Fitting a helical minibinder to a head-tail adaptor protein

The site on this head-tail adaptor protein from Herpetosiphon poses a problem of mixed chemistry. Arginines and a lysine sit among oily side chains and histidines, with an aspartate to one side. A binder has to cover the greasy parts without leaving a charged group buried and unpaired. All structures and binding effects here are computed, not measured, and may be mistaken.

The target sequence is: MMAIDAHFNHRCEVQRAETTQDDYNTDILTWKTHLTDVACRLVIKEERVQRTDDAERAVITTYALMVRAGTDIQHGDRIVNLVIDGVATTGGYRIDQIKPRRAASQRHITCTVEYFHDRS

The starting binder, with 69 residues, is: SDMEELARAILSRPNYRAFQELADMLAEIERLAAEAGGASAELQEEYEDIMDMMYDMLDDEMERRRQAQ

The binder's second helix lies against the target's N-terminal region, while its third crosses the target's strands. Each variant is built on the running best and compared with it.

What does M53S, midway along the third helix, do? Computed binding goes down. The binder's M53 nestles among the target's I4, H7, F8, R41 and M66, and with serine there the complex has no reliable pose. A short, polar side chain probably leaves this largely hydrophobic pocket unfilled.

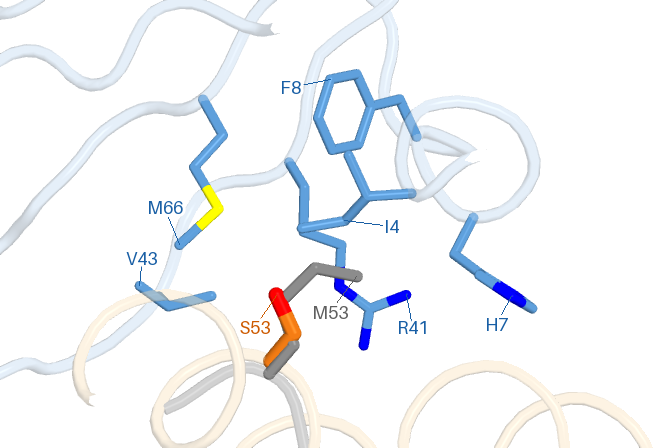
M53S laid onto the earlier design's pose, with the old side chain gray, the new one orange, and target residues including I4, H7, F8 and M66 blue. Here and below, any dashes link polar atoms that lie close in one sampled model; only those that persist from model to model count as bonds in the text.

How do E45F and D52S fare together? The pair is predicted to weaken binding. On the third helix, E45 forms a salt bridge with the target's R101, and D52 forms one with K45 while resting on V43. Neither replacement can pair with a positive charge, and the variant's placement is uncertain. Either swap could be responsible.

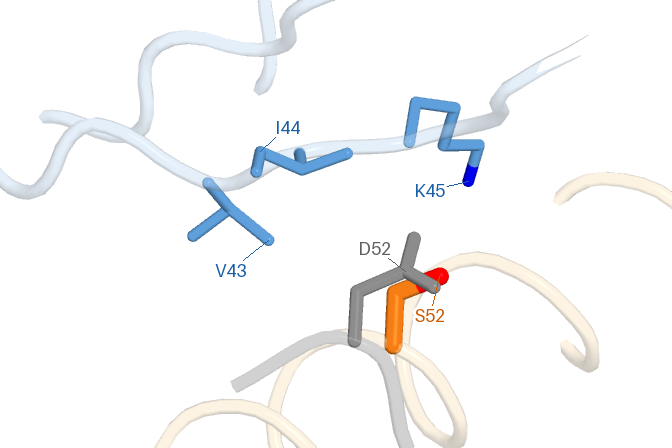
D52S near the target's V43, I44 and K45.

What about E45Q with R64M? This variant is predicted to bind much worse, with no trustworthy pose. Glutamine keeps glutamate's shape but lacks its charge. Since the binder's R64, near the end of the third helix, only grazes the target's D85, losing the salt bridge to R101 is the likelier cause, though the swaps are not tested separately.

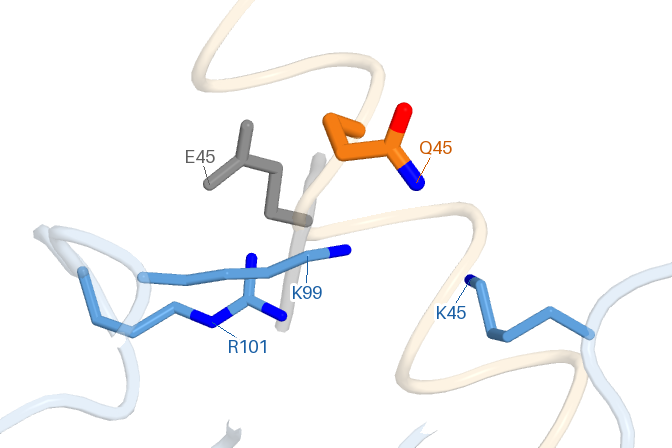
E45Q near the target's K45, K99 and R101.

What happens with D56S, a turn beyond M53? Computed binding goes up. The aspartate has a salt bridge with the target's R41 and leans on V43. Serine still touches V43 and hydrogen-bonds to R41 instead, while the binder's E28 gains a hydrogen bond to the target's S105 backbone. A small neutral group may sit more comfortably against the strand, especially with the binder's D60 already offering R41 a charge. D56S joins the running best.

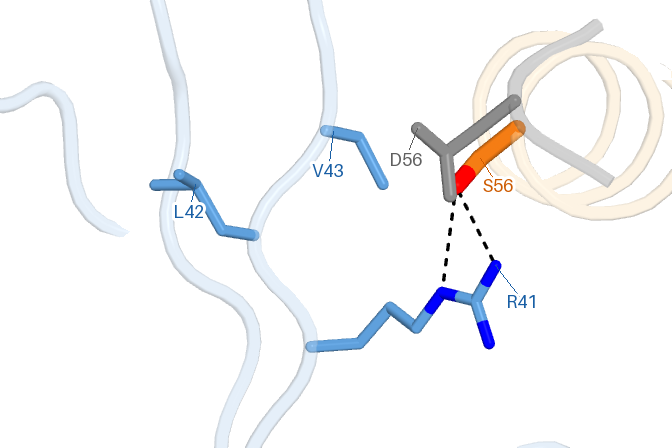
D56S beside the target's R41, L42 and V43.

What follows from D60E and R64E, farther along that helix? Predicted binding is about the same. E60 keeps the salt bridge with the target's R41 and adds a hydrogen bond to H10. The like-charge encounter with the target's D85 moves from position 60 to 64, and the binder's E28 lets go of S105. Gains and losses may cancel, and neither swap is kept.

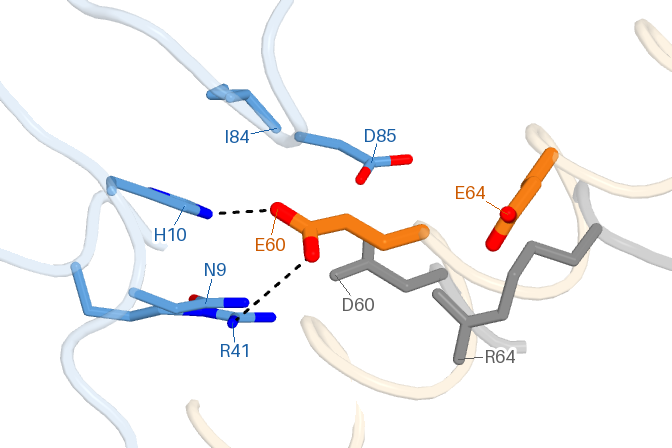
D60E and R64E with the target's H10, R41 and D85.

How does the binder respond to E48P with D52N? The variant underperforms in silico. E48 only brushes the target's K45, and proline makes no lasting contact. N52 stays on V43 but loses both the packing and the salt bridge with K45, and the second helix gives up contacts with S105 and Q106. Proline also tends to disrupt a helix, so the cost could come from either swap.

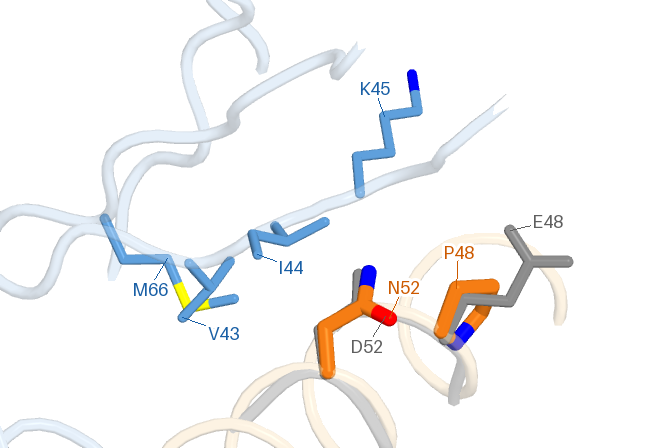
E48P and D52N near the target's V43, K45 and M66.

And if E45Q is paired with E46W? The combination is expected to reduce affinity sharply. The binder's E46 lies against the target's R101 and A103 and hydrogen-bonds to the backbone from R102 to A104. Tryptophan may be too bulky there, but no dependable pose emerges to show it. E45Q again removes the charge facing R101, which might suffice to explain the result.

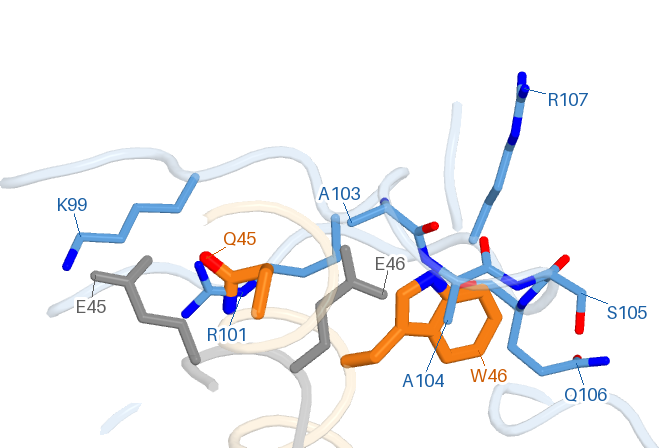
E46W and E45Q laid onto the earlier design's pose, near the target's R101, A103, A104 and Q106.

What does E42D, early in the third helix, change? Computed binding holds roughly level. The glutamate touches the target's A103, whereas the shorter aspartate has no persistent partner. That contact seems to matter little, and the running best keeps E42.

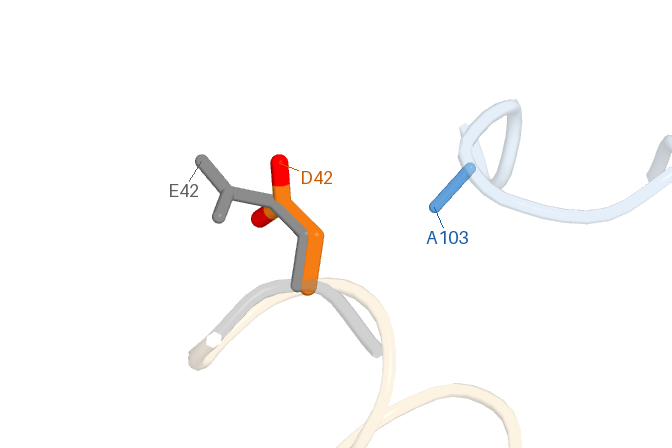
E42D beside the target's A103.

How does M53Q compare with the running best? It is predicted to bind far worse, and its pose is unreliable. Glutamine has nearly the reach of methionine but brings a polar amide to the pocket lined by the target's H7, F8, R41 and M66. Taken with M53S, this suggests that length alone is not enough and the side chain must also be hydrophobic.

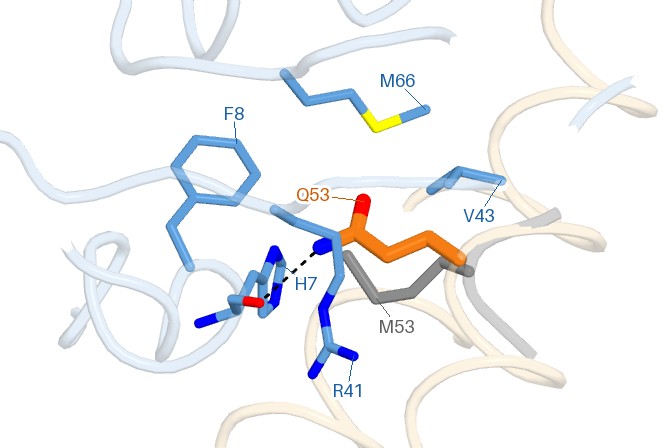
M53Q among the target's H7, F8, R41, V43 and M66.

What comes of E45K and D49K? Computed binding goes down steeply. Both of these binder acids pair with the target's R101, and D49 also hydrogen-bonds to H108 and T110 while lying against M66. Lysines would replace attraction to R101 with repulsion, a plausible reason why the variant has no settled pose.

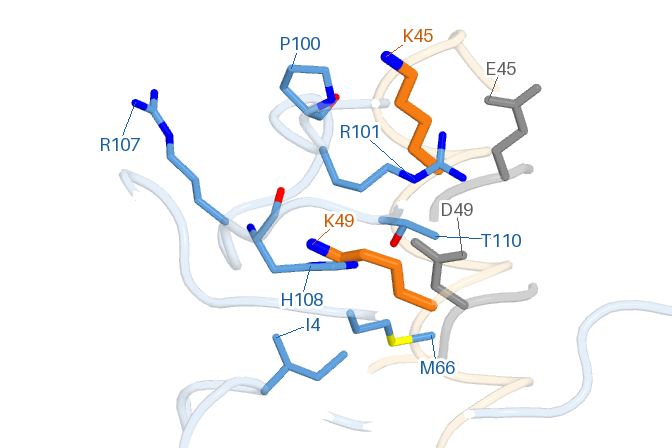
E45K and D49K laid onto the earlier design's pose, with the target's M66, R101, H108 and T110.

Over on the second helix, what do L22R and D24Y do? They are predicted to weaken binding greatly. L22 lightly touches the target's H7 and D24 skims M1, while neither replacement holds a contact. The binder's E21 also loses its hydrogen bond to H7, M25 leaves A3, and E28 leaves the S105 backbone. Such faint original contacts hardly explain so large a drop, so the swaps may disturb how the whole helix sits.

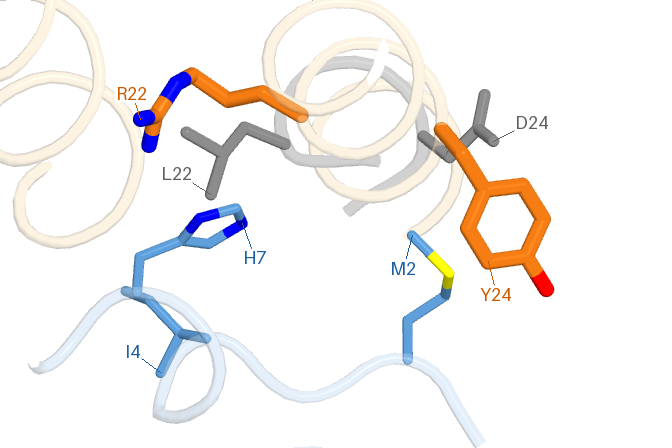
L22R and D24Y near the target's M2, I4 and H7.

What is the effect of D49A with D60G? The variant underperforms badly in silico and cannot be placed with confidence. Alanine cannot make D49's polar links to the target's R101, H108 and T110. Glycine gives up D60's salt bridge with R41 and may loosen the helix. Losing D49's network looks costly, but its share cannot be separated out.

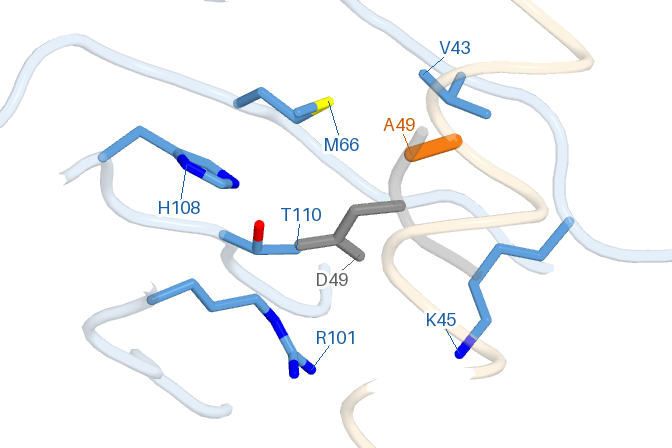
D49A with the target's M66, R101, H108 and T110.

Where do D52L and D59N lead? The pair is expected to enhance affinity. L52 gives up the salt bridge with the target's K45 but still packs against both K45 and V43, and position 59 has no regular contact before or after. Elsewhere the binder's E21 and E46 gain packing on H7 and Q106, while M25 loses Q106 and E28 loses S105. Leucine plausibly suits valine and the hydrocarbon stem of lysine, which the polar serine and asparagine tried earlier would cover less well. That swap is not isolated, and both are carried forward.

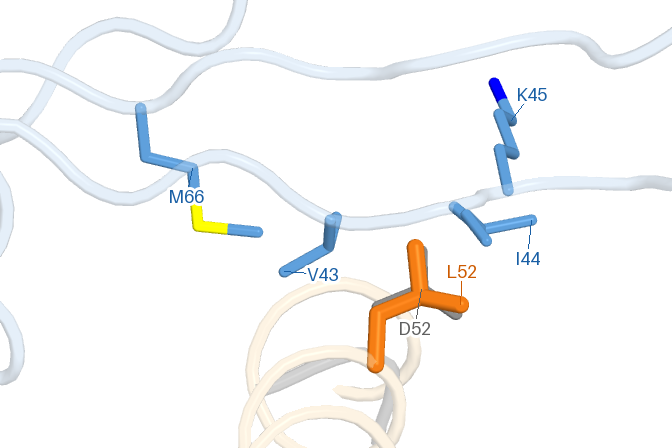
D52L beside the target's V43, K45 and M66.

What about E45D together with Q67R? This variant is predicted to bind better. D45 preserves the packing and salt bridge with the target's R101, unlike the earlier replacements at this position. Near the binder's C-terminus, Q67 has no steady partner, but R67 forms a salt bridge with the target's D85 and rests on V87. The binder's D60 also gains a hydrogen bond to H10, while E21 loses some packing on H7. The arginine's new reach is an appealing explanation, though either swap may contribute, and both enter the running best.

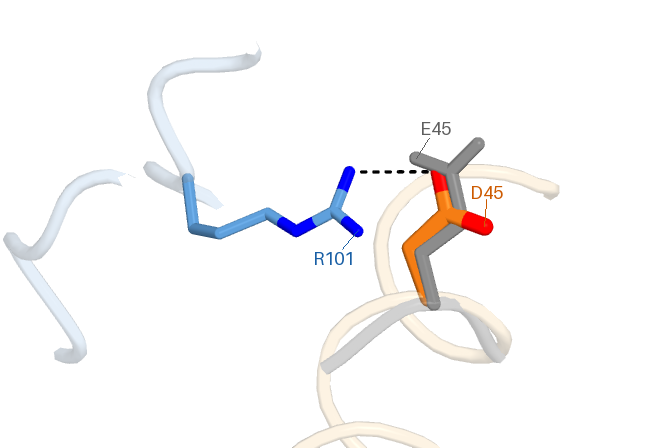
E45D beside the target's R101.

How does E46L perform? It is predicted to strengthen binding. Leucine gives up glutamate's contact with the target's R101 and its hydrogen bonds to the backbone of R102 and A103, yet stays packed against A103 and Q106. Those hydrogen bonds may not repay the cost of pulling a charged group out of water, making a medium-sized hydrophobic residue the better fit. The swap is kept.

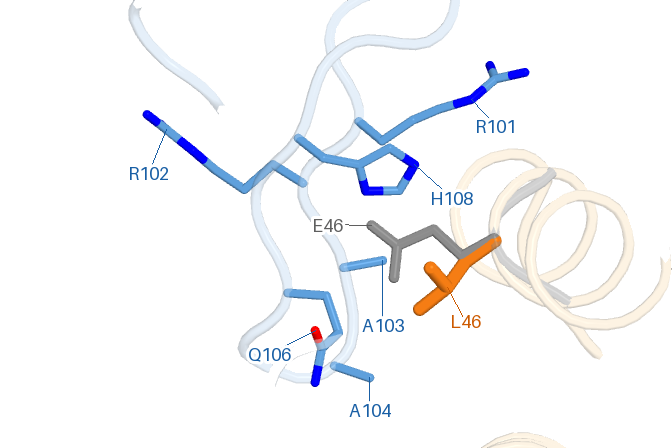
E46L with the target's R101, R102, A103 and Q106.

What happens with E28A and E63A? Computed binding is essentially unchanged. On the second helix, alanine reduces E28's packing against the target's M1 to a glancing touch. Position 63, on the third, has no stable contact either way. Neither glutamate appears important, and the running best stays as it is.

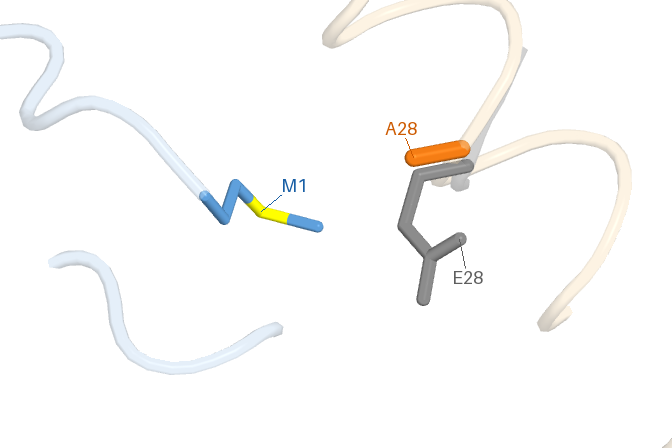
E28A next to the target's M1.

What do M25F and L46K do together? They are expected to reduce affinity substantially. The binder's M25 spans the target's M1, M2 and A3, but the rigid phenylalanine reaches only M2. K46 loses A103 and scarcely meets Q106. The binder's D45 loses its salt bridge with R101, and L22 and E28 slip off H7 and M1. A new salt bridge from E48 to the target's K99 and packing of S56 on R41 do not compensate. A poorer fit at 25 and a positive charge near R101 could both contribute, and neither swap is retained.

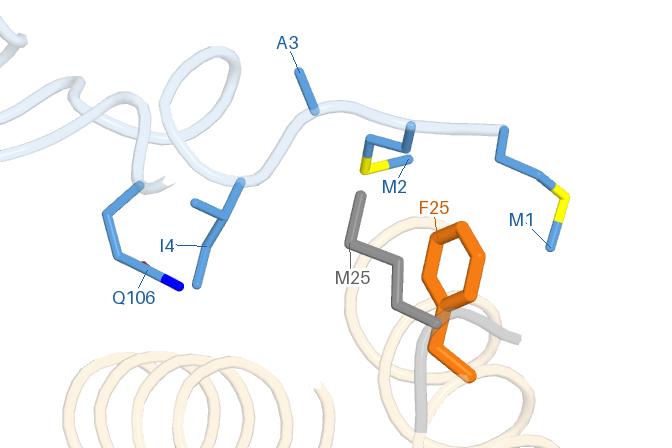
M25F near the target's M1, M2, A3 and I4.

The overall best design carries E45D, E46L, D52L, D56S, D59N and Q67R. It is predicted to bind far better than the start, with a confidently modelled interface.

Its sequence is: SDMEELARAILSRPNYRAFQELADMLAEIERLAAEAGGASAELQDLYEDIMLMMYSMLNDEMERRRRAQ

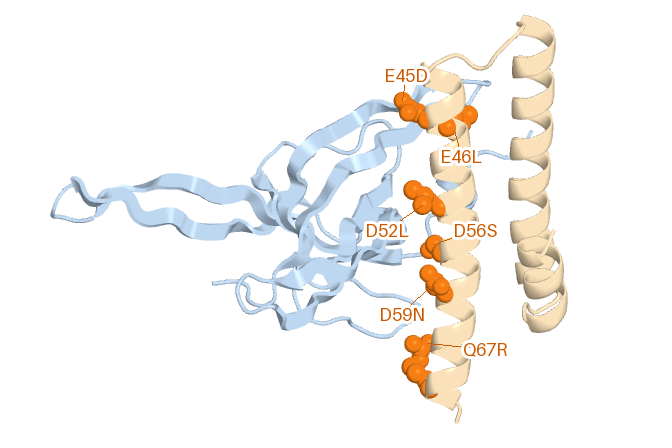
The final complex, with the target pale blue, the binder pale orange and the side chains that differ from the start as orange spheres.

For this target, the predictions favor a hydrophobic center with well-placed charges around it. The binder's position 53 calls for a long nonpolar side chain such as methionine against the target's I4, H7, F8 and M66. Leucine suits 46, over A103 and Q106, and probably 52, over V43 and K45. Acids at 45 and 49 face R101, with D49 also engaging H108 and T110. A small serine at 56 and an acid at 60 attend to R41, while arginines at 64 and 67 meet D85. On the second helix, E21, L22 and M25 cover the target's N-terminal region.

The predictions argue against polar residues at 53 and, less firmly because those swaps came in pairs, against removing the negative charge at 45 or 49, placing lysine near R101, putting proline or glycine in the third helix, or adding bulk to the second. They also suggest that an existing salt bridge or hydrogen bond need not be preserved when a neutral side chain fits the surface better.